A lysine on an exposed strand of VraC, a Staphylococcus protein, sat where the loops and second helix of an 82-residue minibinder converged. Nothing here was measured at the bench: the structures and the effects of all replacements were computed predictions.

The target sequence: MERYLKDGHEVREVIFNDKEVDIYNQLFGDELTNTVPPLMCAKLWPEFTLFQEFTENEILLKETEVTQIQPLSVNEYYLAHMYIVGCKKVRQYMKYIVKLEINKNKYKCISITQTFLECI

The starting binder: QAIPEQGTGRYFPQYFPSASNARDQDVALAQAALLTKQARENGPGEEESDDEFLARQARNPAGRRRVEEEHRRLLEEIRRLQ

Backbone model:
Amino acid sequence: MERYLKDGHEVREVIFNDKEVDIYNQLFGDELTNTVPPLMCAKLWPEFTLFQEFTENEILLKETEVTQIQPLSVNEYYLAHMYIVGCKKVRQYMKYIVKLEINKNKYKCISITQTFLECI
Amino acid sequence: QAIPEQGTGRYFPQYFPSASNARDQDVALAQAALLTKQARENGPGEEESDDEFLARQARNPAGRRRVEEEHRRLLEEIRRLQ
């Protein structure tokens, strides 16, 4: 199956509860916080239909870029926007570049871009 | 601390997660934790071409198994802590 770059956009309301963040911090022996660790946001991808549609096979994470402008607070609702930046076949693999922007009241808080490769 | 609390960071994992579709919330949380653990233990890593990255993954099946085992351990711990 060939995949092409498409202008895809999905928006979902998200929340990170304090219990979930506490568990995450405990895995590393970190102090408990009222803020969400930035890379924890990578757990959100499977909630998006756009992400589910193109991850039929095993994928390899090659790169993560994260930008934190303002920390997310636990137990607060945010709008998460997912964009497919790139989806194409390159020789013997598929390449996916996906971006997640997490906003509060139209202000950007966190942006995560991940690059995945799928061997065919 | 390899992960910035403010600003931009780029990370090129030295080990890659093998899971492709993690609809289970605990599995997804474990994958995010694995990414953080790799960033802390190995730093951001070095940028590679796609071909170099894929070749490195193919050369190291034992490393792949270790990442999969660590993901399972993180998942077990997450479930235990609930």

That lysine was target K62. Beside it, the binder's short strand paired with target T64 and V66, while helix 1 lay across target Y24, F28 and L39 and helix 3 reached target I23 and L27. Each round altered the baseline, the best design so far. Residues belong to the binder unless marked as the target's.

Round 1, R64N, left predicted affinity about the same. The arginine in helix 3 had formed a salt bridge with target E58, whereas asparagine found no lasting partner. The bridge therefore seemed dispensable, and the starting design remained the baseline.

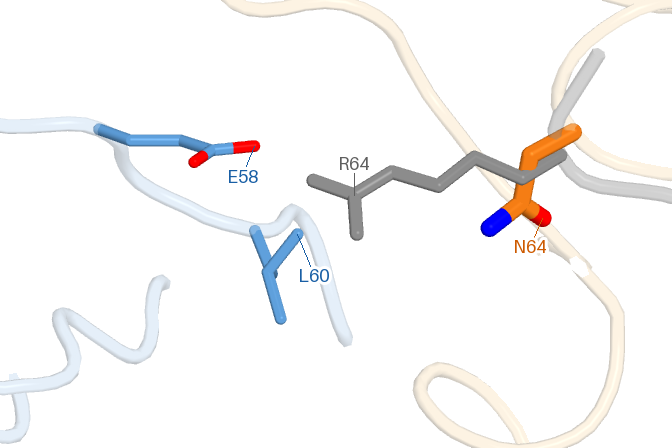
R64N near target E58 and L60, with the old side chain in gray, the new one in orange and target residues in blue. Here and below, any dashes link polar atoms that lie close in one sampled model; the text follows the consensus of the predictions, so the two can differ.

In round 2, R40L/L54I came out level in the prediction and was not kept. In helix 1, L40 still rested on target F28 but could not make arginine's salt bridge to target D30. In helix 2, I54 preserved leucine's packing against target Y93 and L117 and added target R91, so nonpolar contact survived at both sites.

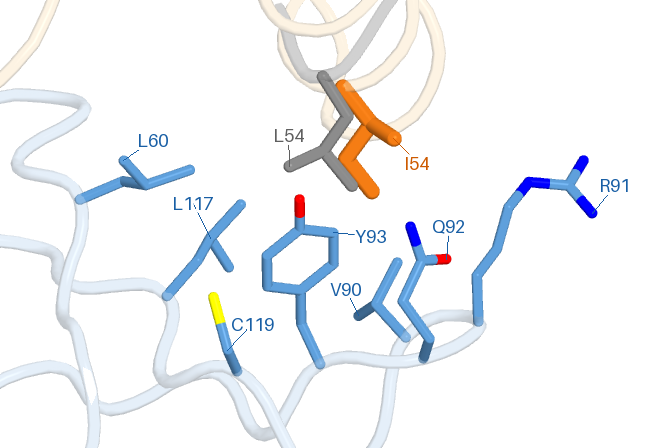
L54I among target R91, Y93 and L117.

L54Y, in round 3, performed on a par with the baseline in silico. Tyrosine retained target Y93 and L117, extended to target L60, Q92 and C119, and hydrogen-bonded to the target Q92 backbone. There was evidently room for a ring, but the wider footprint brought no advantage, and leucine stayed.

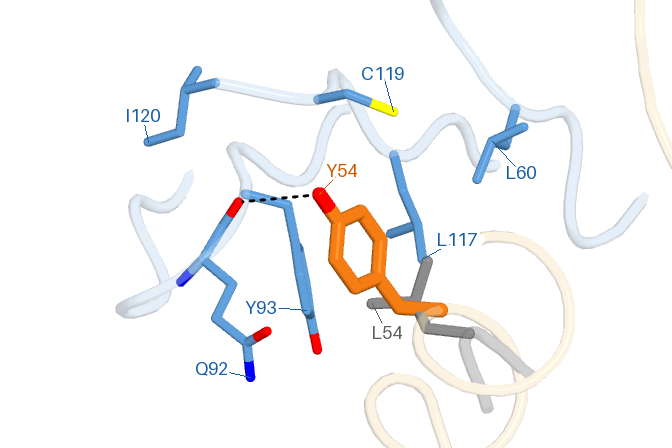
L54Y with target L60, Q92, Y93, L117 and C119.

The round 4 variant, E5H, was about as likely to bind as the baseline, by the model, and was set aside. Both residues at this loop position hydrogen-bonded to target Q68 through their backbone, which probably made the side chain's identity unimportant.

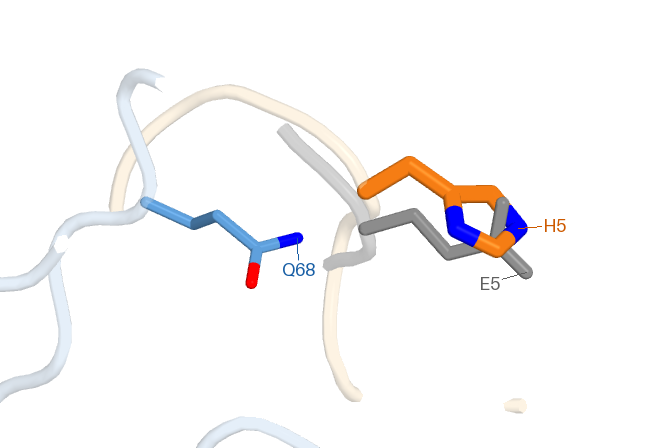
E5H beside target Q68.

Predicted affinity held steady with P13N in round 5. Proline, just past the binder's strand, had leaned on target L61 and K62. Asparagine kept the former contact, paired its backbone with the latter and hydrogen-bonded to target T64. Meanwhile G7 and T8 lost their hydrogen bonds, perhaps offsetting the gain, and proline was retained.

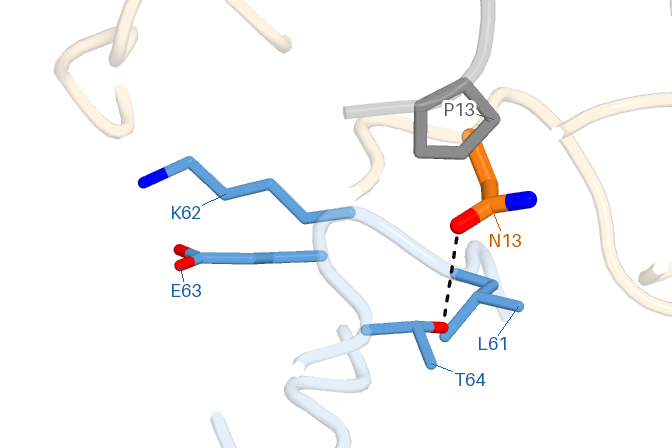
P13N alongside target L61, K62, E63 and T64.

In round 6, A28M outperformed the baseline in silico. Alanine in helix 1 had touched target K43 and P46, whereas methionine lay against target P46 and reached target F116. A long, flexible, nonpolar side chain plausibly filled hydrophobic space that a methyl group could not. A22 also gained contact with target T55, and A28M was carried forward.

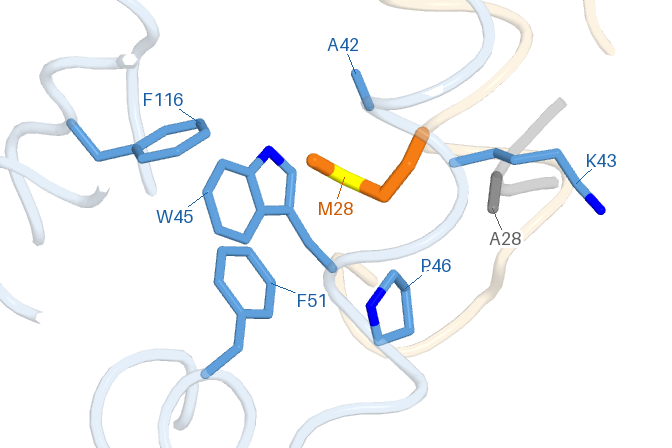
A28M among target K43, P46, F51 and F116.

A19L/D51E, in round 7, was expected to be a stronger binder. Loop residue L19 kept alanine's backbone hydrogen bond with target I59 but not its packing there. In helix 2, E51 gave up aspartate's salt bridge to target R91 and only grazed target V90. These contacts did not explain the gain, and neither replacement could be credited alone. Both entered the baseline.

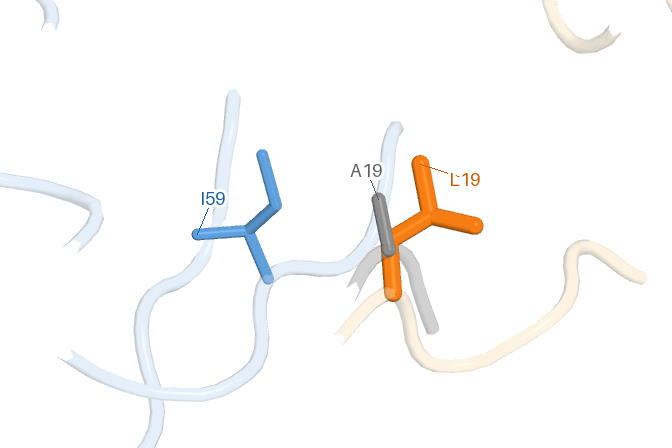
A19L next to target I59.

Round 8 made the reversal M28A, and predicted affinity fell. Alanine returned to target K43 and P46 and lost target F116, while A22 let go of target F51 and T55. L19 picked up target I59 and F116, apparently without making up the difference. Methionine had now been favored in two backgrounds, and it stayed.

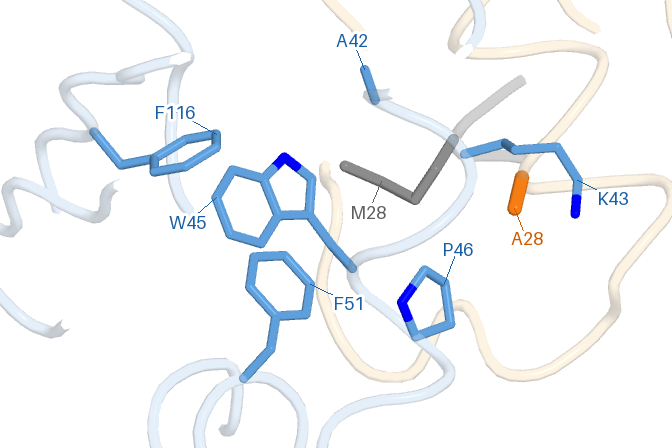
M28A among target K43, P46, F51 and F116.

T8N/D50R came out far behind in the prediction in round 9 and was dropped. D50 in helix 2 had formed salt bridges with target K62 and K95, whereas arginine lost them and brought a positive charge near target R91. In the strand, N8 traded threonine's hydrogen bond to target T67 for one to the target Q68 backbone, and E5 and G7 lost their bonds to that glutamine. Reversing a charge within a basic patch seemed the likelier cause, though neither replacement was tested alone.

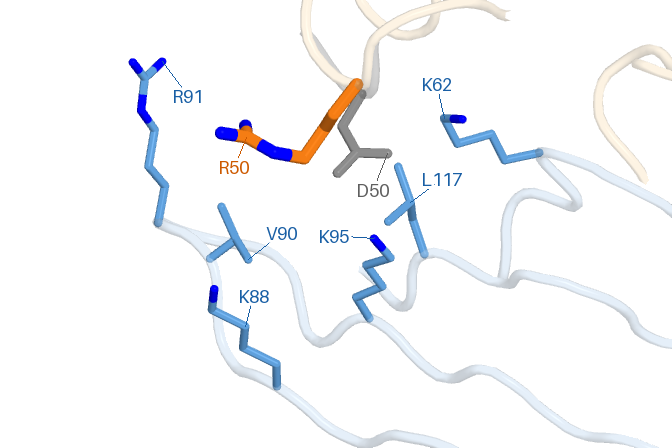
D50R with target K62, V90, R91, K95 and L117.

In round 10, Q6N/T36E matched the baseline in silico and was not adopted. Loop residue 6 went from brushing target Q68 to pairing backbones with it, as E5 lost its own bond there. In helix 1, glutamate preserved threonine's hydrogen bond to target Y24 and contact with target F28, adding packing against target Y24 and L39. Similar interactions seemed largely to have replaced the old ones.

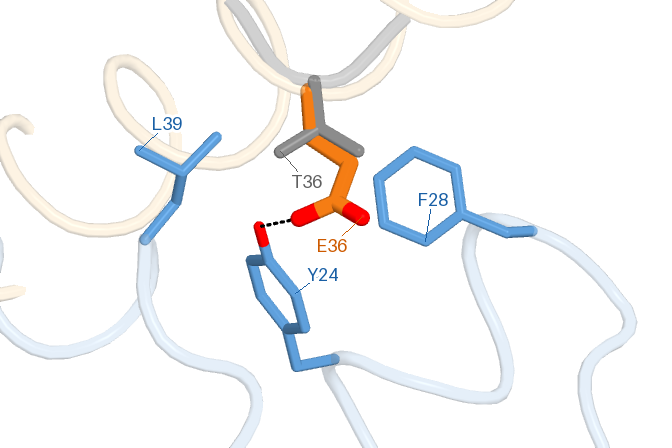
T36E facing target Y24, F28 and L39.

E5N made little difference to predicted affinity in round 11, so glutamate remained. The backbone bond to target Q68 disappeared, and I3 and G7 also lost contacts, while T8 settled against target P38 and V66 and Y11 against target L39. The binder's N-terminal segment appeared able to rearrange at little cost.

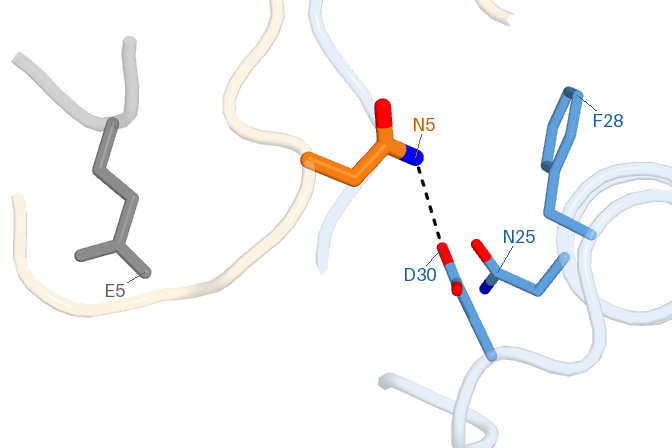
E5N, with the old binder laid onto the new pose and target N25, F28 and D30 drawn.

Round 12, R10T/F53E, gave a design less likely to bind, by the model, and it was discarded. T10 in the strand touched target E63 but lacked arginine's salt bridge to it. F53 in helix 2 had covered target L60, K62 and L117, whereas glutamate touched only the lysine. Losing an ion pair could have mattered, as could putting a carboxylate where a ring had covered leucines, and the round did not separate them.

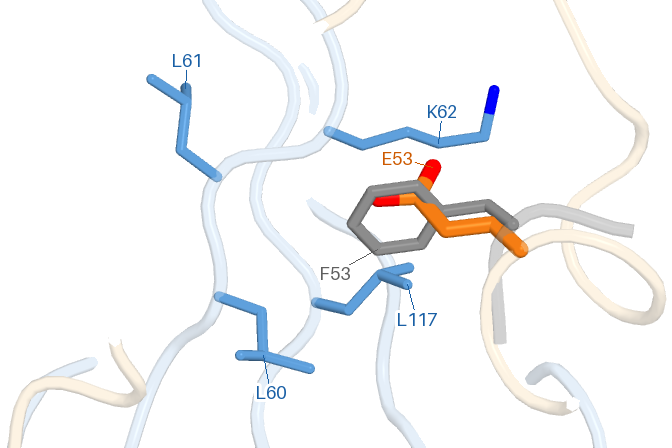
F53E with target L60, L61, K62 and L117.

With A22M in round 13, the prediction was essentially a tie, and alanine stayed. This loop residue had contacted target F51, T55 and I59, and methionine exchanged the threonine for target F116. M28 lost that same phenylalanine, suggesting that the two methionines competed for one surface.

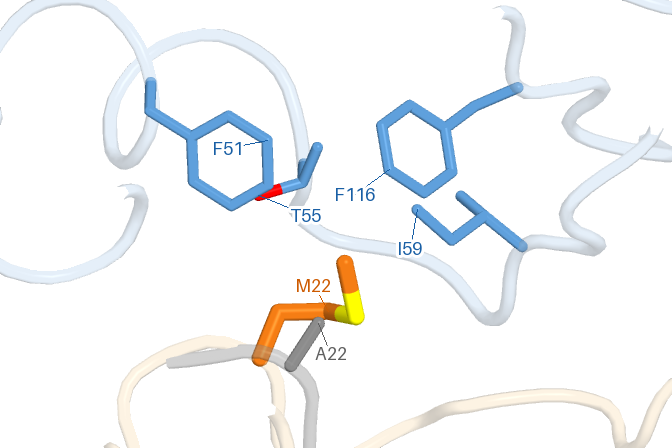
A22M among target F51, T55, I59 and F116.

A33G, in round 14, was expected to bind about as strongly as the baseline and was not retained. Without its methyl group, this helix 1 position went from resting on target F28 to skimming target Y24 and F28. New contacts from L74 to target F28 and L81 to target L27 may have compensated.

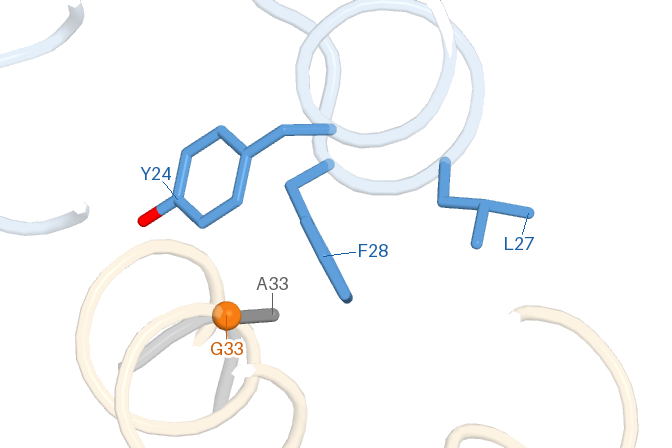
A33G near target Y24, L27 and F28.

In round 15, G9R neither raised nor lowered predicted affinity appreciably. Arginine made the same backbone hydrogen bond with target V66 as glycine. Strands pair through their main chains, which probably explained the tolerance for a much larger residue. The baseline was unchanged.

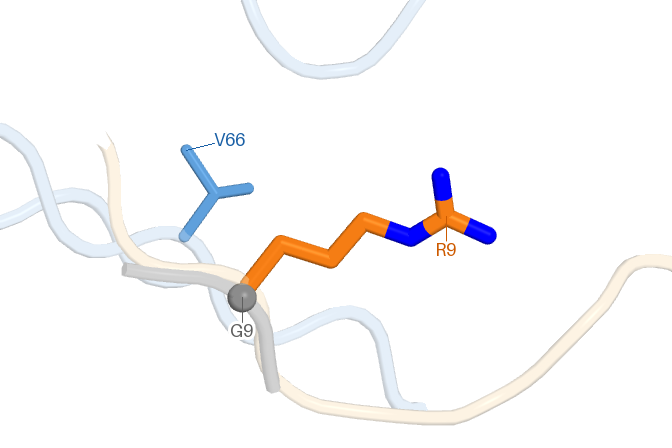
G9R opposite target V66.

F16S came out ahead in the prediction in round 16. The loop phenylalanine had lain against target L61, whereas serine touched target L60 and hydrogen-bonded to the target L61 backbone. L19 also gained packing with target I59, and D50 with target K62. A small polar residue may have suited this strand edge by satisfying an exposed backbone group and letting the loop settle. F16S joined the baseline.

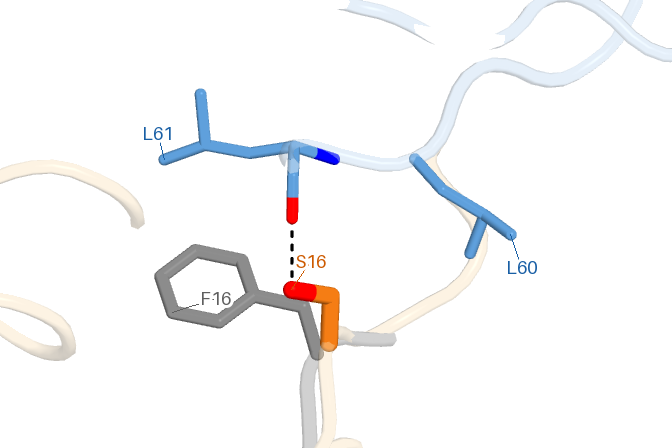
F16S beside target L60 and L61.

Round 17, Q25G, performed much like the new baseline in silico. Glutamine in helix 1 had hydrogen-bonded to target E47 and the target K43 backbone and rested on target K43 and P46, while glycine made only glancing contact. Either those interactions contributed little or a new bond from R23 to target T55 compensated. Glutamine was kept.

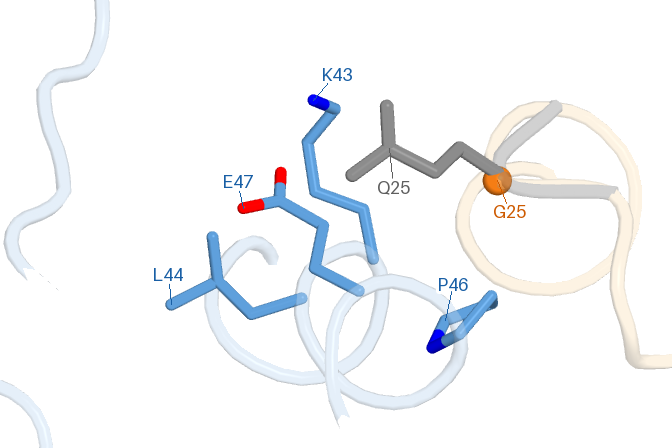
Q25G near target K43, P46 and E47.

E51F, in round 18, was no more or less likely to bind, by the model, and was left out. Glutamate had scarcely reached target V90 and R91, and phenylalanine made no persistent contact. Glutamate itself thus seemed unnecessary, although the gain in round 7 could still have come from either adding L19 or removing D51.

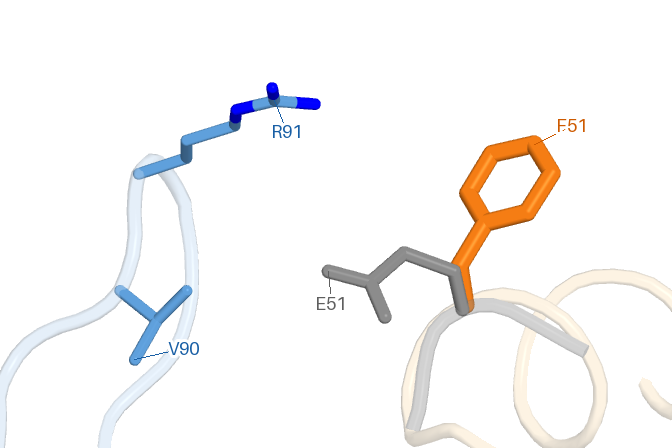
E51F near target V90 and R91.

In round 19, R64W left predicted affinity where it was. In this baseline the arginine only brushed target L60, and tryptophan found no stable partner. As with asparagine earlier, the position seemed to contribute little, and arginine remained.

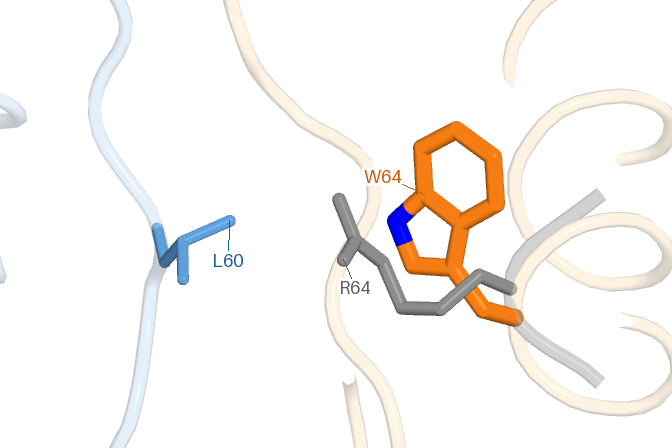
R64W near target L60.

The best design overall was that of round 16, carrying F16S/A19L/A28M/D51E. It came out far ahead of the start in the prediction, with a confidently modelled interface.

Its sequence: QAIPEQGTGRYFPQYSPSLSNARDQDVMLAQAALLTKQARENGPGEEESDEEFLARQARNPAGRRRVEEEHRRLLEEIRRLQ

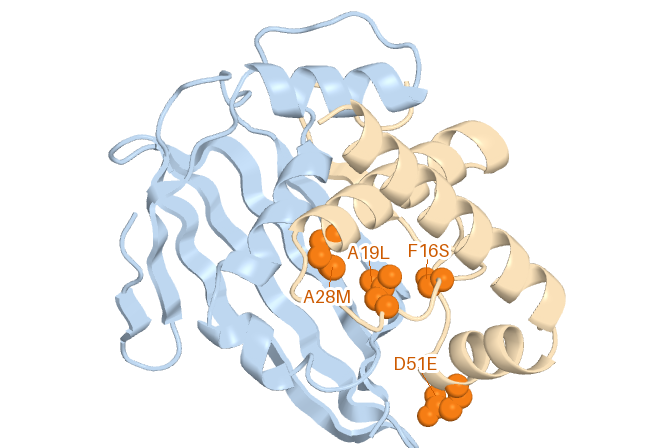
The final complex, with the target in pale blue, the binder in pale orange and the side chains of F16S/A19L/A28M/D51E as orange spheres.

The predictions favored a binder that followed the target's exposed backbone, pairing G7, G9, Y11 and L19 with target Q68, V66, T64 and I59. The clearest side-chain preferences were for a long nonpolar residue at position 28, where methionine met target P46, F51 and F116, and a small hydrogen-bonding one at position 16, where serine met the target L61 backbone. L19 and E51 were favored as a pair, for reasons the contacts left open.

On the less certain evidence of paired replacements, the predictions also favored an acid at position 50 facing target K62 and K95, an aromatic ring at 53 against target K62 and L117, arginine at 10 opposite target E63, and threonine at 8 beside target T67. The choices to avoid were alanine at 28, phenylalanine at 16, and the combinations T8N/D50R and R10T/F53E. Extra bulk at 9, 22, 54 or 64 brought no predicted benefit, so a larger side chain seemed most useful where it reached hydrophobic target surface that the binder had left uncovered.